# Substitutions in a minibinder against a fish immunoglobulin V-set protein

The target is an immunoglobulin V-set domain-containing protein from Acanthomorphata.

Target sequence: FAAFLLLLGMCIIITSGRPAPSSNAFCRIIWLFGVPCDQVNMAIVTGIKDDKKSYKLGPVTPDQILANHTAKDGEIANLNFTMDSTTLSMGCHVQGSSVSPFWFSPFDNGTNYCNLYKVIKGSGLNKTPGFVEFTNEWLCLGFGASVCKCY

Starting binder sequence: ERIIIYIKLYDNFIEVIIDKSYENGIIKARLIFITDDGERFPGYLEAKSEEEFDAYLLDAIEAFIEFVSEVKEFKEEFKKN

This is the structural model for those sequences.
Amino acid sequence: FAAFLLLLGMCIIITSGRPAPSSNAFCRIIWLFGVPCDQVNMAIVTGIKDDKKSYKLGPVTPDQILANHTAKDGEIANLNFTMDSTTLSMGCHVQGSSVSPFWFSPFDNGTNYCNLYKVIKGSGLNKTPGFVEFTNEWLCLGFGASVCKCY
Amino acid sequence: ERIIIYIKLYDNFIEVIIDKSYENGIIKARLIFITDDGERFPGYLEAKSEEEFDAYLLDAIEAFIEFVSEVKEFKEEFKKN
Repeated sequence: FAAFLLLLGMCIIITSGRPAPSSNAFCRIIWLFGVPCDQVNMAIVTGIKDDKKSYKLGPVTPDQILANHTAKDGEIANLNFTMDSTTLSMGCHVQGSSVSPFWFSPFDNGTNYCNLYKVIKGSGLNKTPGFVEFTNEWLCLGFGASVCKCY
Repeated sequence: ERIIIYIKLYDNFIEVIIDKSYENGIIKARLIFITDDGERFPGYLEAKSEEEFDAYLLDAIEAFIEFVSEVKEFKEEFKKN
């Protein structure tokens, strides 16, 4: 972990988490957005469609958006955004997940986190009032090493 | 105005720090959500009324509790393996 992170130089966060060996790399994120879920749904769909080089949109329902992300090396990650209206406010509670095939390289710089976050940033949802993002290394492999937030 | 909320969750407490201000009829707040082991998460709220502010705040706290619970569940599964 540490040796790989030194290559990036700009925003190195040494992950202390060590998941059990698994066949997949995984990231789960909980978000709140201060706009209704129908707006959130449309924004995520638009953000995915705006990057057809990397993303492919799958089935869409009012409460779920499925998609794939294809990395430069051809590796495919399965994305799942589920959403439901907040209990009290006019906001939207969203859970995102990104699952990729068996990891085998220390070069995974939070790829699954970045697959999800880039959609949210590209759609502008991270600028909504009431925006909150909850995740950490326990729920999101490589979160601390991700470079997509460092600029 | 700073408000501090402690919430008992399982065997520990989580904390929410709210720095609230009023600006041109808008309620604004910077939030810090703190887990039972000290991890910090920022938040920001704007609302036009106290009722709207409280609704957003309570929904944010609910989401934070969900997050802390999921991390705890994941850690327990990790220890079993």

All structures and binding outcomes here are computational predictions, and none has been measured.

## 1. Positions 70 and 74

Changing glutamate 70 to methionine and phenylalanine 74 to methionine, both in the binder's helix, was predicted to strengthen binding. Glu70 had formed a salt bridge with target Arg28. Met70 gave that up but still lay against Arg28 and also reached target Ile30 and Leu139. Met74 kept the contact with target Trp138 and added Phe26.

Elsewhere, binder Tyr44 and Tyr56 lost hydrogen bonds to the target backbone. Flexible, nonpolar side chains may have covered this largely hydrophobic patch well enough to outweigh those losses, though neither substitution was tested alone. This became the working design.

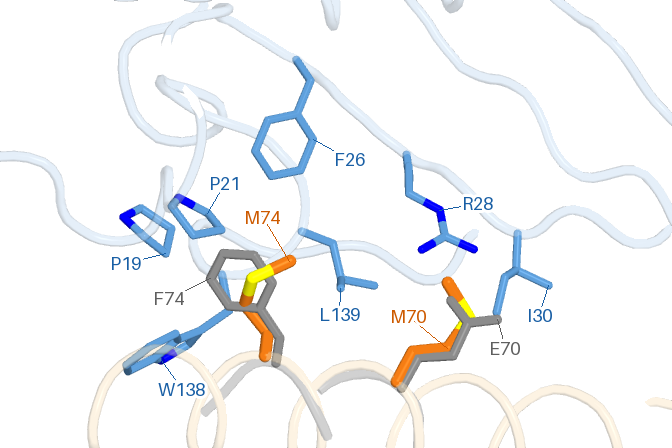
Methionines 70 and 74 near target Phe26, Arg28, Ile30, Trp138 and Leu139, with old side chains gray, new ones orange and target residues blue. Only one of the repeated predictions is pictured each time, with dashes for its possible hydrogen bonds; a bond that most other predictions lack is treated as absent in the text.

## 2. Positions 62 and 71

Glutamate 62 to alanine with valine 71 to isoleucine left predicted affinity about the same. In the binder's helix, Ala62 lost the hydrogen bond to target Thr87, while Ile71 added target Asn136 to its contacts with Trp138 and Leu139. The effects may have been small or may have cancelled. Neither substitution was kept.

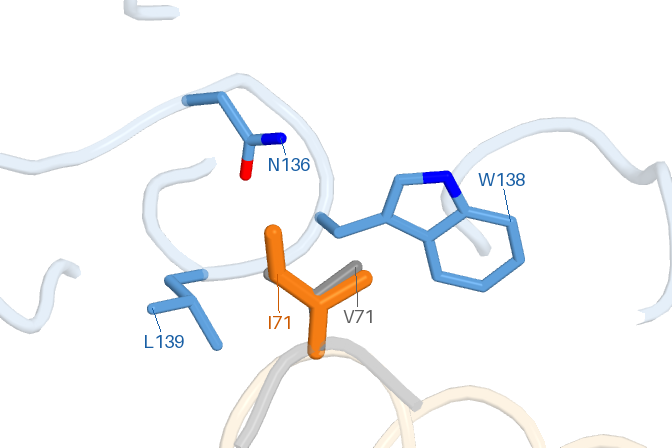
Valine 71 to isoleucine beside target Asn136, Trp138 and Leu139, with the old binder overlaid on the new pose.

## 3. Position 74

With methionine 74 changed to tyrosine, the binder scored level with the working design. The ring met the same target residues, Phe26 and Trp138, and its hydroxyl gained no hydrogen bond. Met74 stayed.

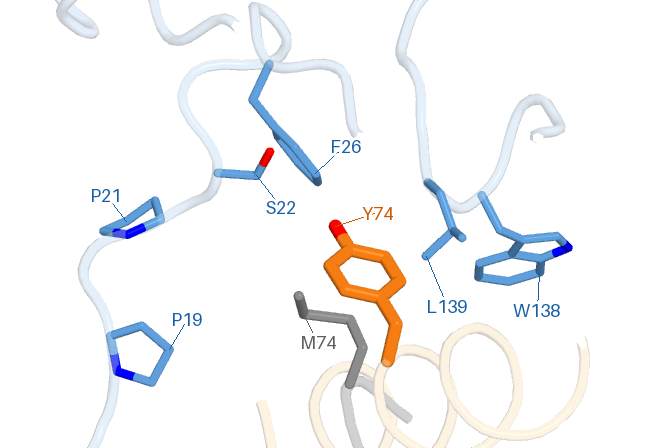
Methionine 74 to tyrosine near target Phe26 and Trp138.

## 4. Position 66

Shortening the binder's glutamate 66 to aspartate was predicted to weaken binding. Glu66 had rested against target Ile30 and hydrogen-bonded to His93 and Gln95, whereas Asp66 only grazed Ile30 and His93. Binder Ala63 also lost target Leu32, although Tyr56 regained a backbone hydrogen bond to target Gly34. The charge was unchanged, so the carboxylate probably needed glutamate's extra reach. Glu66 was retained.

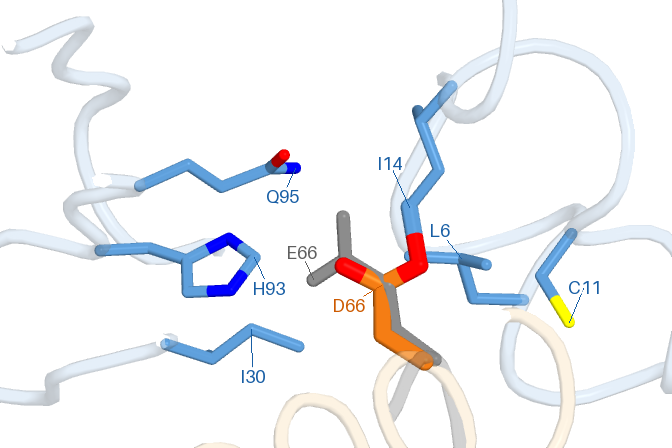
Glutamate 66 to aspartate near target Ile30, His93 and Gln95, with the old binder overlaid on the new pose.

## 5. Positions 59 and 67

Predicted affinity fell when aspartate 59 to glutamate was combined with phenylalanine 67 to tyrosine in the binder's helix. Asp59 had hydrogen-bonded to side chains and backbone along the target loop from Thr86 to Ser89. Glu59 kept only the bonds to the backbone of Thr87 and Leu88, and binder Glu62 lost its bond to Thr87.

Tyr67 preserved the contacts with target Phe134, Thr135, Asn136 and Leu139 and added a hydrogen bond to Asn136. Either the disturbed loop network or the added hydroxyl could have been costly. Both substitutions were dropped.

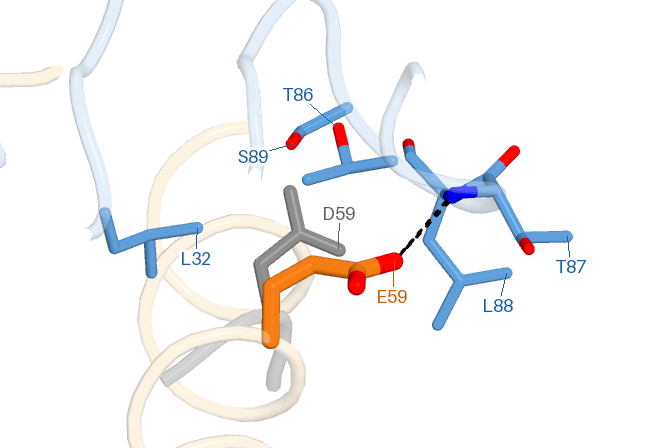
Aspartate 59 to glutamate beside target Thr86, Thr87, Leu88 and Ser89.

## 6. Positions 33 and 39

A design with phenylalanine 33 to glutamine and glutamate 39 to asparagine, on neighboring binder strands, was predicted to bind much more weakly. Gln33 still touched target Phe134, but offered a polar amide in place of an aromatic ring. The shorter Asn39 lost the hydrogen bond to target Asn136. Both changes plausibly contributed, and the pair was discarded.

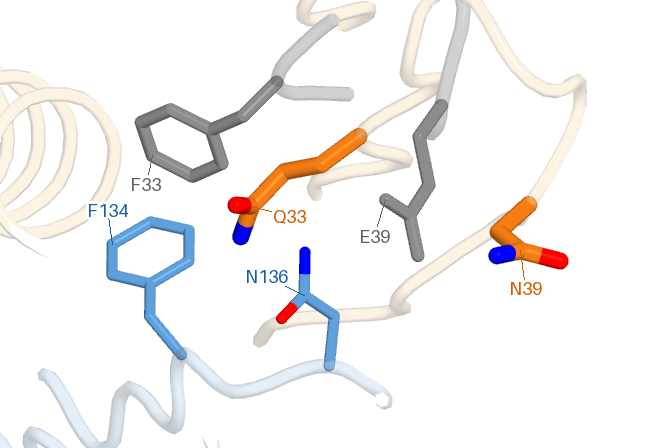
Phenylalanine 33 to glutamine and glutamate 39 to asparagine near target Phe134 and Asn136.

## 7. Position 78

Phenylalanine 78 to tyrosine, near the end of the binder's helix, made no clear difference to predicted binding. Phe78 had touched target Arg18 and Trp138, while Tyr78 held only Trp138, suggesting that the Arg18 contact mattered little. Phe78 stayed.

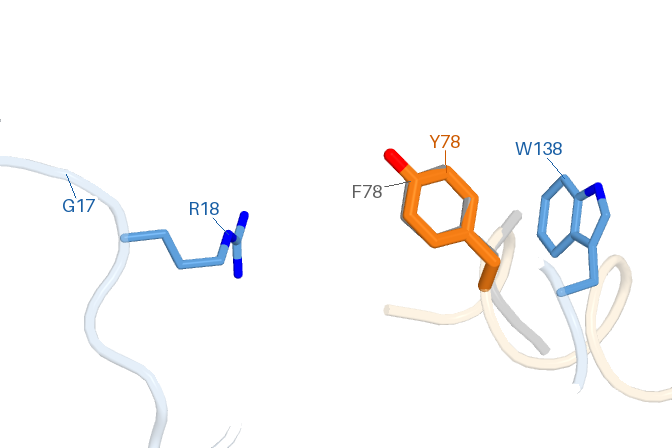
Phenylalanine 78 to tyrosine near target Arg18 and Trp138.

## 8. Position 78

Changing phenylalanine 78 to leucine gave about the same predicted affinity as the working design. Leu78 likewise kept target Trp138 and lost Arg18, so an aromatic ring appeared unnecessary here. The substitution was not adopted.

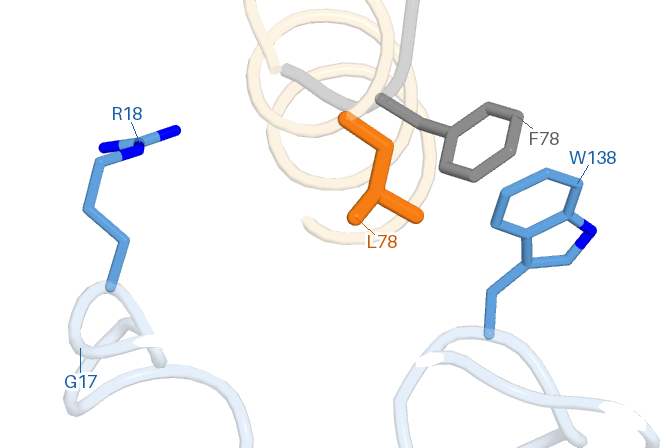
Phenylalanine 78 to leucine near target Arg18 and Trp138.

## 9. Positions 39 and 55

The binder carrying glutamate 39 to phenylalanine and alanine 55 to leucine scored below the working design. Phe39 could not hydrogen-bond to target Asn136 and found no lasting contact. In the helix, Leu55 met target Leu88 and Ser89, just as alanine had. The missing bond was a plausible cause, although a cost from leucine's bulk could not be excluded. Neither was carried forward.

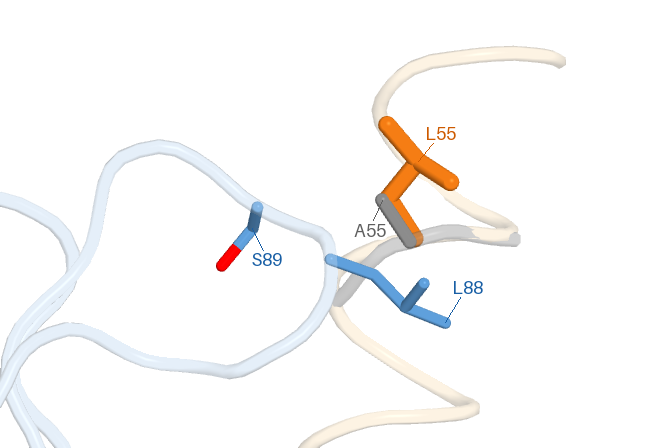
Alanine 55 to leucine beside target Leu88 and Ser89.

## 10. Positions 39 and 64

Together, glutamate 39 to lysine and phenylalanine 64 to tyrosine were predicted to weaken binding. Lys39 reversed the charge and lost the bond to target Asn136, while Tyr64, in the binder's helix, stayed against target Phe134. The loss at position 39 again offered an explanation, but the new hydroxyl may also have hurt. The working design was unchanged.

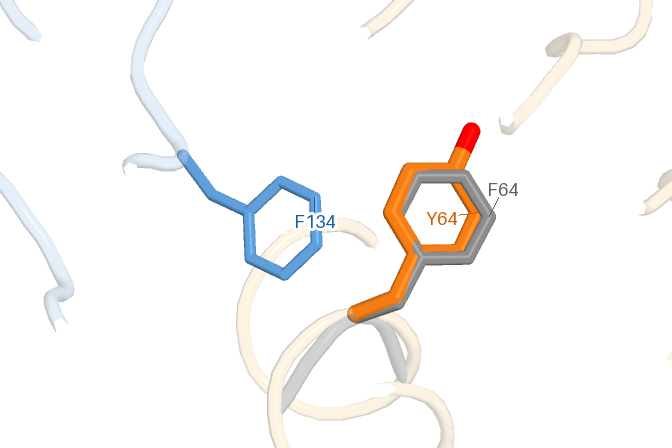
Phenylalanine 64 to tyrosine beside target Phe134.

## 11. Position 74

Predicted affinity held steady when the binder's methionine 74 was changed to isoleucine. The branched side chain kept target Trp138 and traded Phe26 for Leu139, apparently an even exchange of hydrophobic partners. Met74 remained.

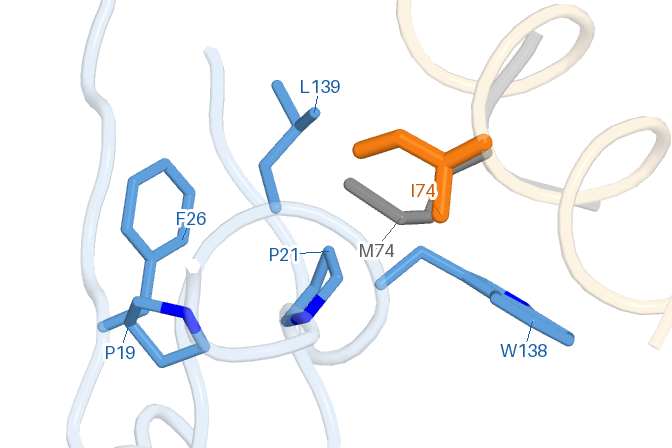
Methionine 74 to isoleucine near target Phe26, Trp138 and Leu139.

## 12. Positions 55 and 59

With alanine 55 changed to valine and aspartate 59 to leucine, the binder was predicted to bind more weakly. Leu59 touched only target Thr86 and lost all of aspartate's hydrogen bonds. Val55 met target Met90 instead of Leu88 and Ser89, and binder Tyr56, Leu58 and Glu62 also lost their hold on this loop. Its backbone probably needed a polar partner, though valine's share of the loss was unknown. Both substitutions were set aside.

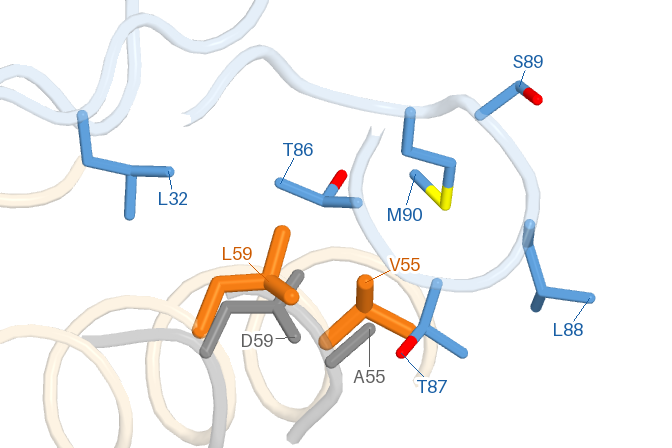
Aspartate 59 to leucine and alanine 55 to valine along the target stretch from Thr86 to Met90.

## 13. Positions 31 and 59

Leucine 31 to arginine with aspartate 59 to glutamate left predicted binding essentially unchanged. On a binder strand, Arg31 reached target Phe134, where leucine had made no consistent contact. This time Glu59 kept hydrogen bonds to target Thr86 and Ser89 and to the backbone of Leu88 and Ser89, although the binder's bonds to Thr87 disappeared.

Glutamate could therefore be accommodated in this pairing, either because it cost little or because Arg31 compensated. Neither substitution was kept.

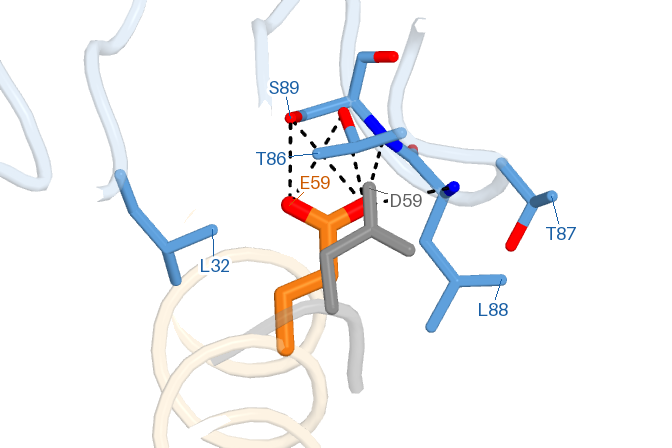
Aspartate 59 to glutamate beside target Thr86, Thr87, Leu88 and Ser89.

## 14. Position 74

Methionine 74 to leucine scored about even with the working design. Like isoleucine, Leu74 lay against target Trp138 and Leu139 and gave up Phe26. The position seemed to accept varied shapes that covered Trp138, and Met74 was retained.

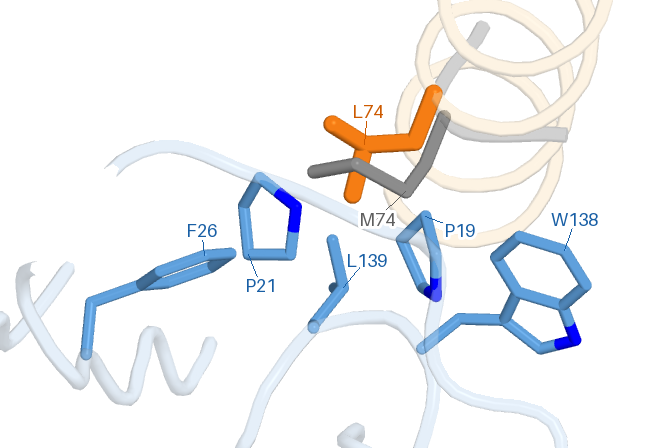
Methionine 74 to leucine near target Phe26, Trp138 and Leu139.

## 15. Position 78

Enlarging the binder's phenylalanine 78 to tryptophan had no clear effect on predicted affinity. The larger ring added target Gly17 and Pro19 to Arg18 and Trp138. Extra contact with this segment apparently counted for little, so Phe78 stayed.

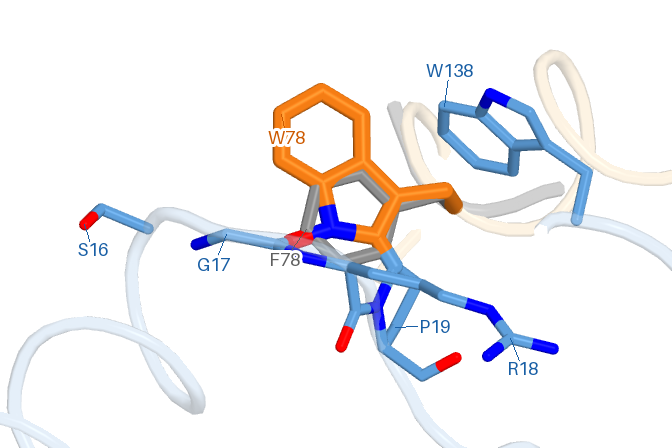
Phenylalanine 78 to tryptophan near target Gly17, Arg18, Pro19 and Trp138.

## 16. Position 60

Alanine 60 to serine, in the binder's helix, was predicted to neither strengthen nor weaken binding. Both small side chains only brushed target Leu32, Val132 and Phe134, and the hydroxyl found no target partner. Ala60 was kept.

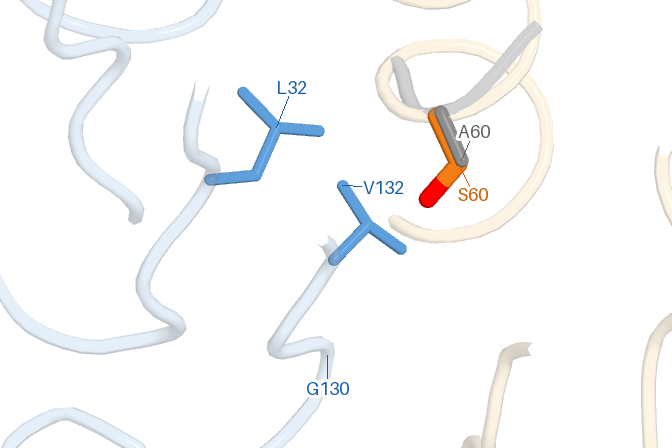
Alanine 60 to serine near target Leu32, Gly130 and Val132.

## 17. Positions 64 and 66

Predicted affinity fell sharply with phenylalanine 64 to tyrosine and glutamate 66 to isoleucine. Tyr64 remained against target Phe134, but Ile66 lost the hydrogen bonds to target His93 and Gln95 and made only slight contact with Ile30 and Gln95. Binder Ala63 lost target Leu32, and new contacts from binder Asp59 and Glu62 to His93 evidently did not compensate.

The result fitted a need for glutamate at position 66, though Tyr64 may have deepened the loss. The pair was discarded.

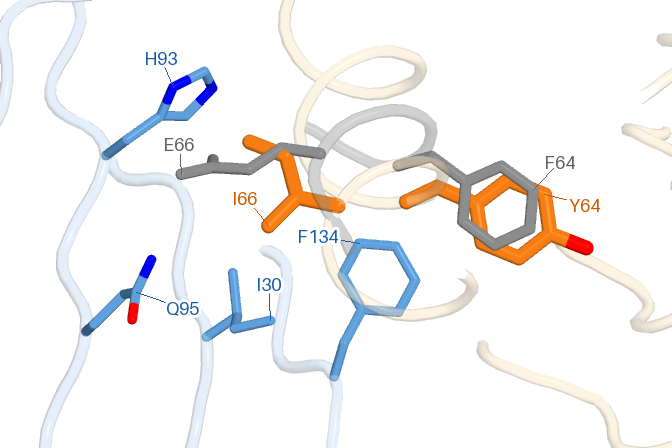
Glutamate 66 to isoleucine and phenylalanine 64 to tyrosine near target Ile30, His93, Gln95 and Phe134.

## 18. Position 39

On its own, glutamate 39 to leucine was predicted to weaken binding. The binder's Leu39 only skimmed target Asn136 and could not hydrogen-bond to it. With no second substitution involved, this was the clearest evidence that glutamate mattered here, probably through that bond. Glu39 stayed.

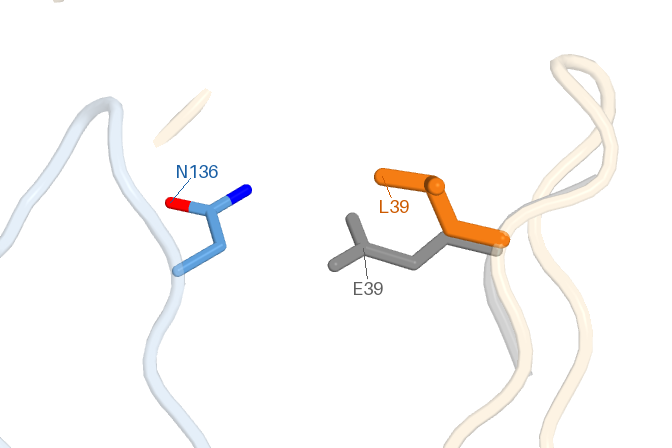
Glutamate 39 to leucine beside target Asn136.

## 19. Position 43

With glycine 43 changed to lysine, the binder was predicted to bind more tightly. Gly43, on the same strand as Glu39, had made no lasting target contact. Lys43 hydrogen-bonded to the backbone of target Glu133 and lay against Phe134. Lysine likely suited the site because its hydrocarbon stem could cover the ring while its amine donated a hydrogen bond. This became the working design.

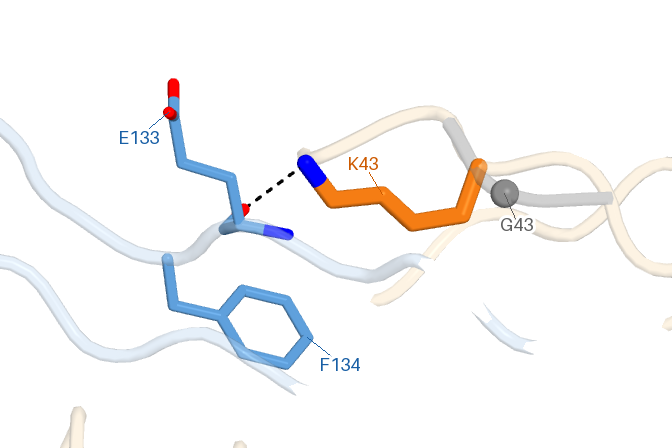
Glycine 43 to lysine beside target Glu133 and Phe134.

## The final design

The best design carried glycine 43 to lysine, glutamate 70 to methionine and phenylalanine 74 to methionine. It was predicted to bind more tightly than the starting binder, with a confidently modelled interface.

Final binder sequence: ERIIIYIKLYDNFIEVIIDKSYENGIIKARLIFITDDGERFPKYLEAKSEEEFDAYLLDAIEAFIEFVSMVKEMKEEFKKN

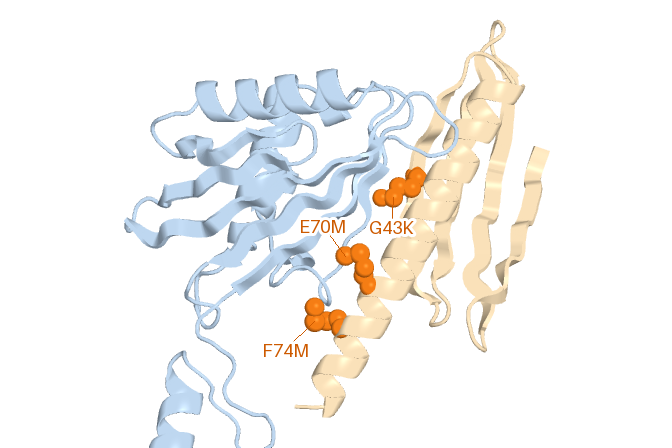
The final complex, with the target pale blue, the binder pale orange and side chains that differ from the start as orange spheres.

## What this target wants from a binder

The predictions favored hydrophobic cover of target Phe134, supplied by binder Phe33, Phe41, Ala63, Phe64 and Phe67, with Lys43 adding contact and a bond to the target backbone. Designs that made positions 33, 64 or 67 more polar all had lower predicted affinity, though each carried a second substitution.

Further along the helix, the models favored Met70 and Met74, introduced together, over the target patch of Phe26, Arg28, Ile30, Trp138 and Leu139. Positions 74 and 78 accepted several bulky, largely nonpolar side chains, and extra contact from position 78 brought no predicted gain.

The polar anchors were more selective. The predictions favored glutamate at binder position 66 for target His93 and Gln95, glutamate at 39 for Asn136, and a carboxylate at 59 for the loop from Thr86 to Ser89, with aspartate the safer choice. They argued against shortening either glutamate or replacing any of these anchors with a hydrophobic side chain.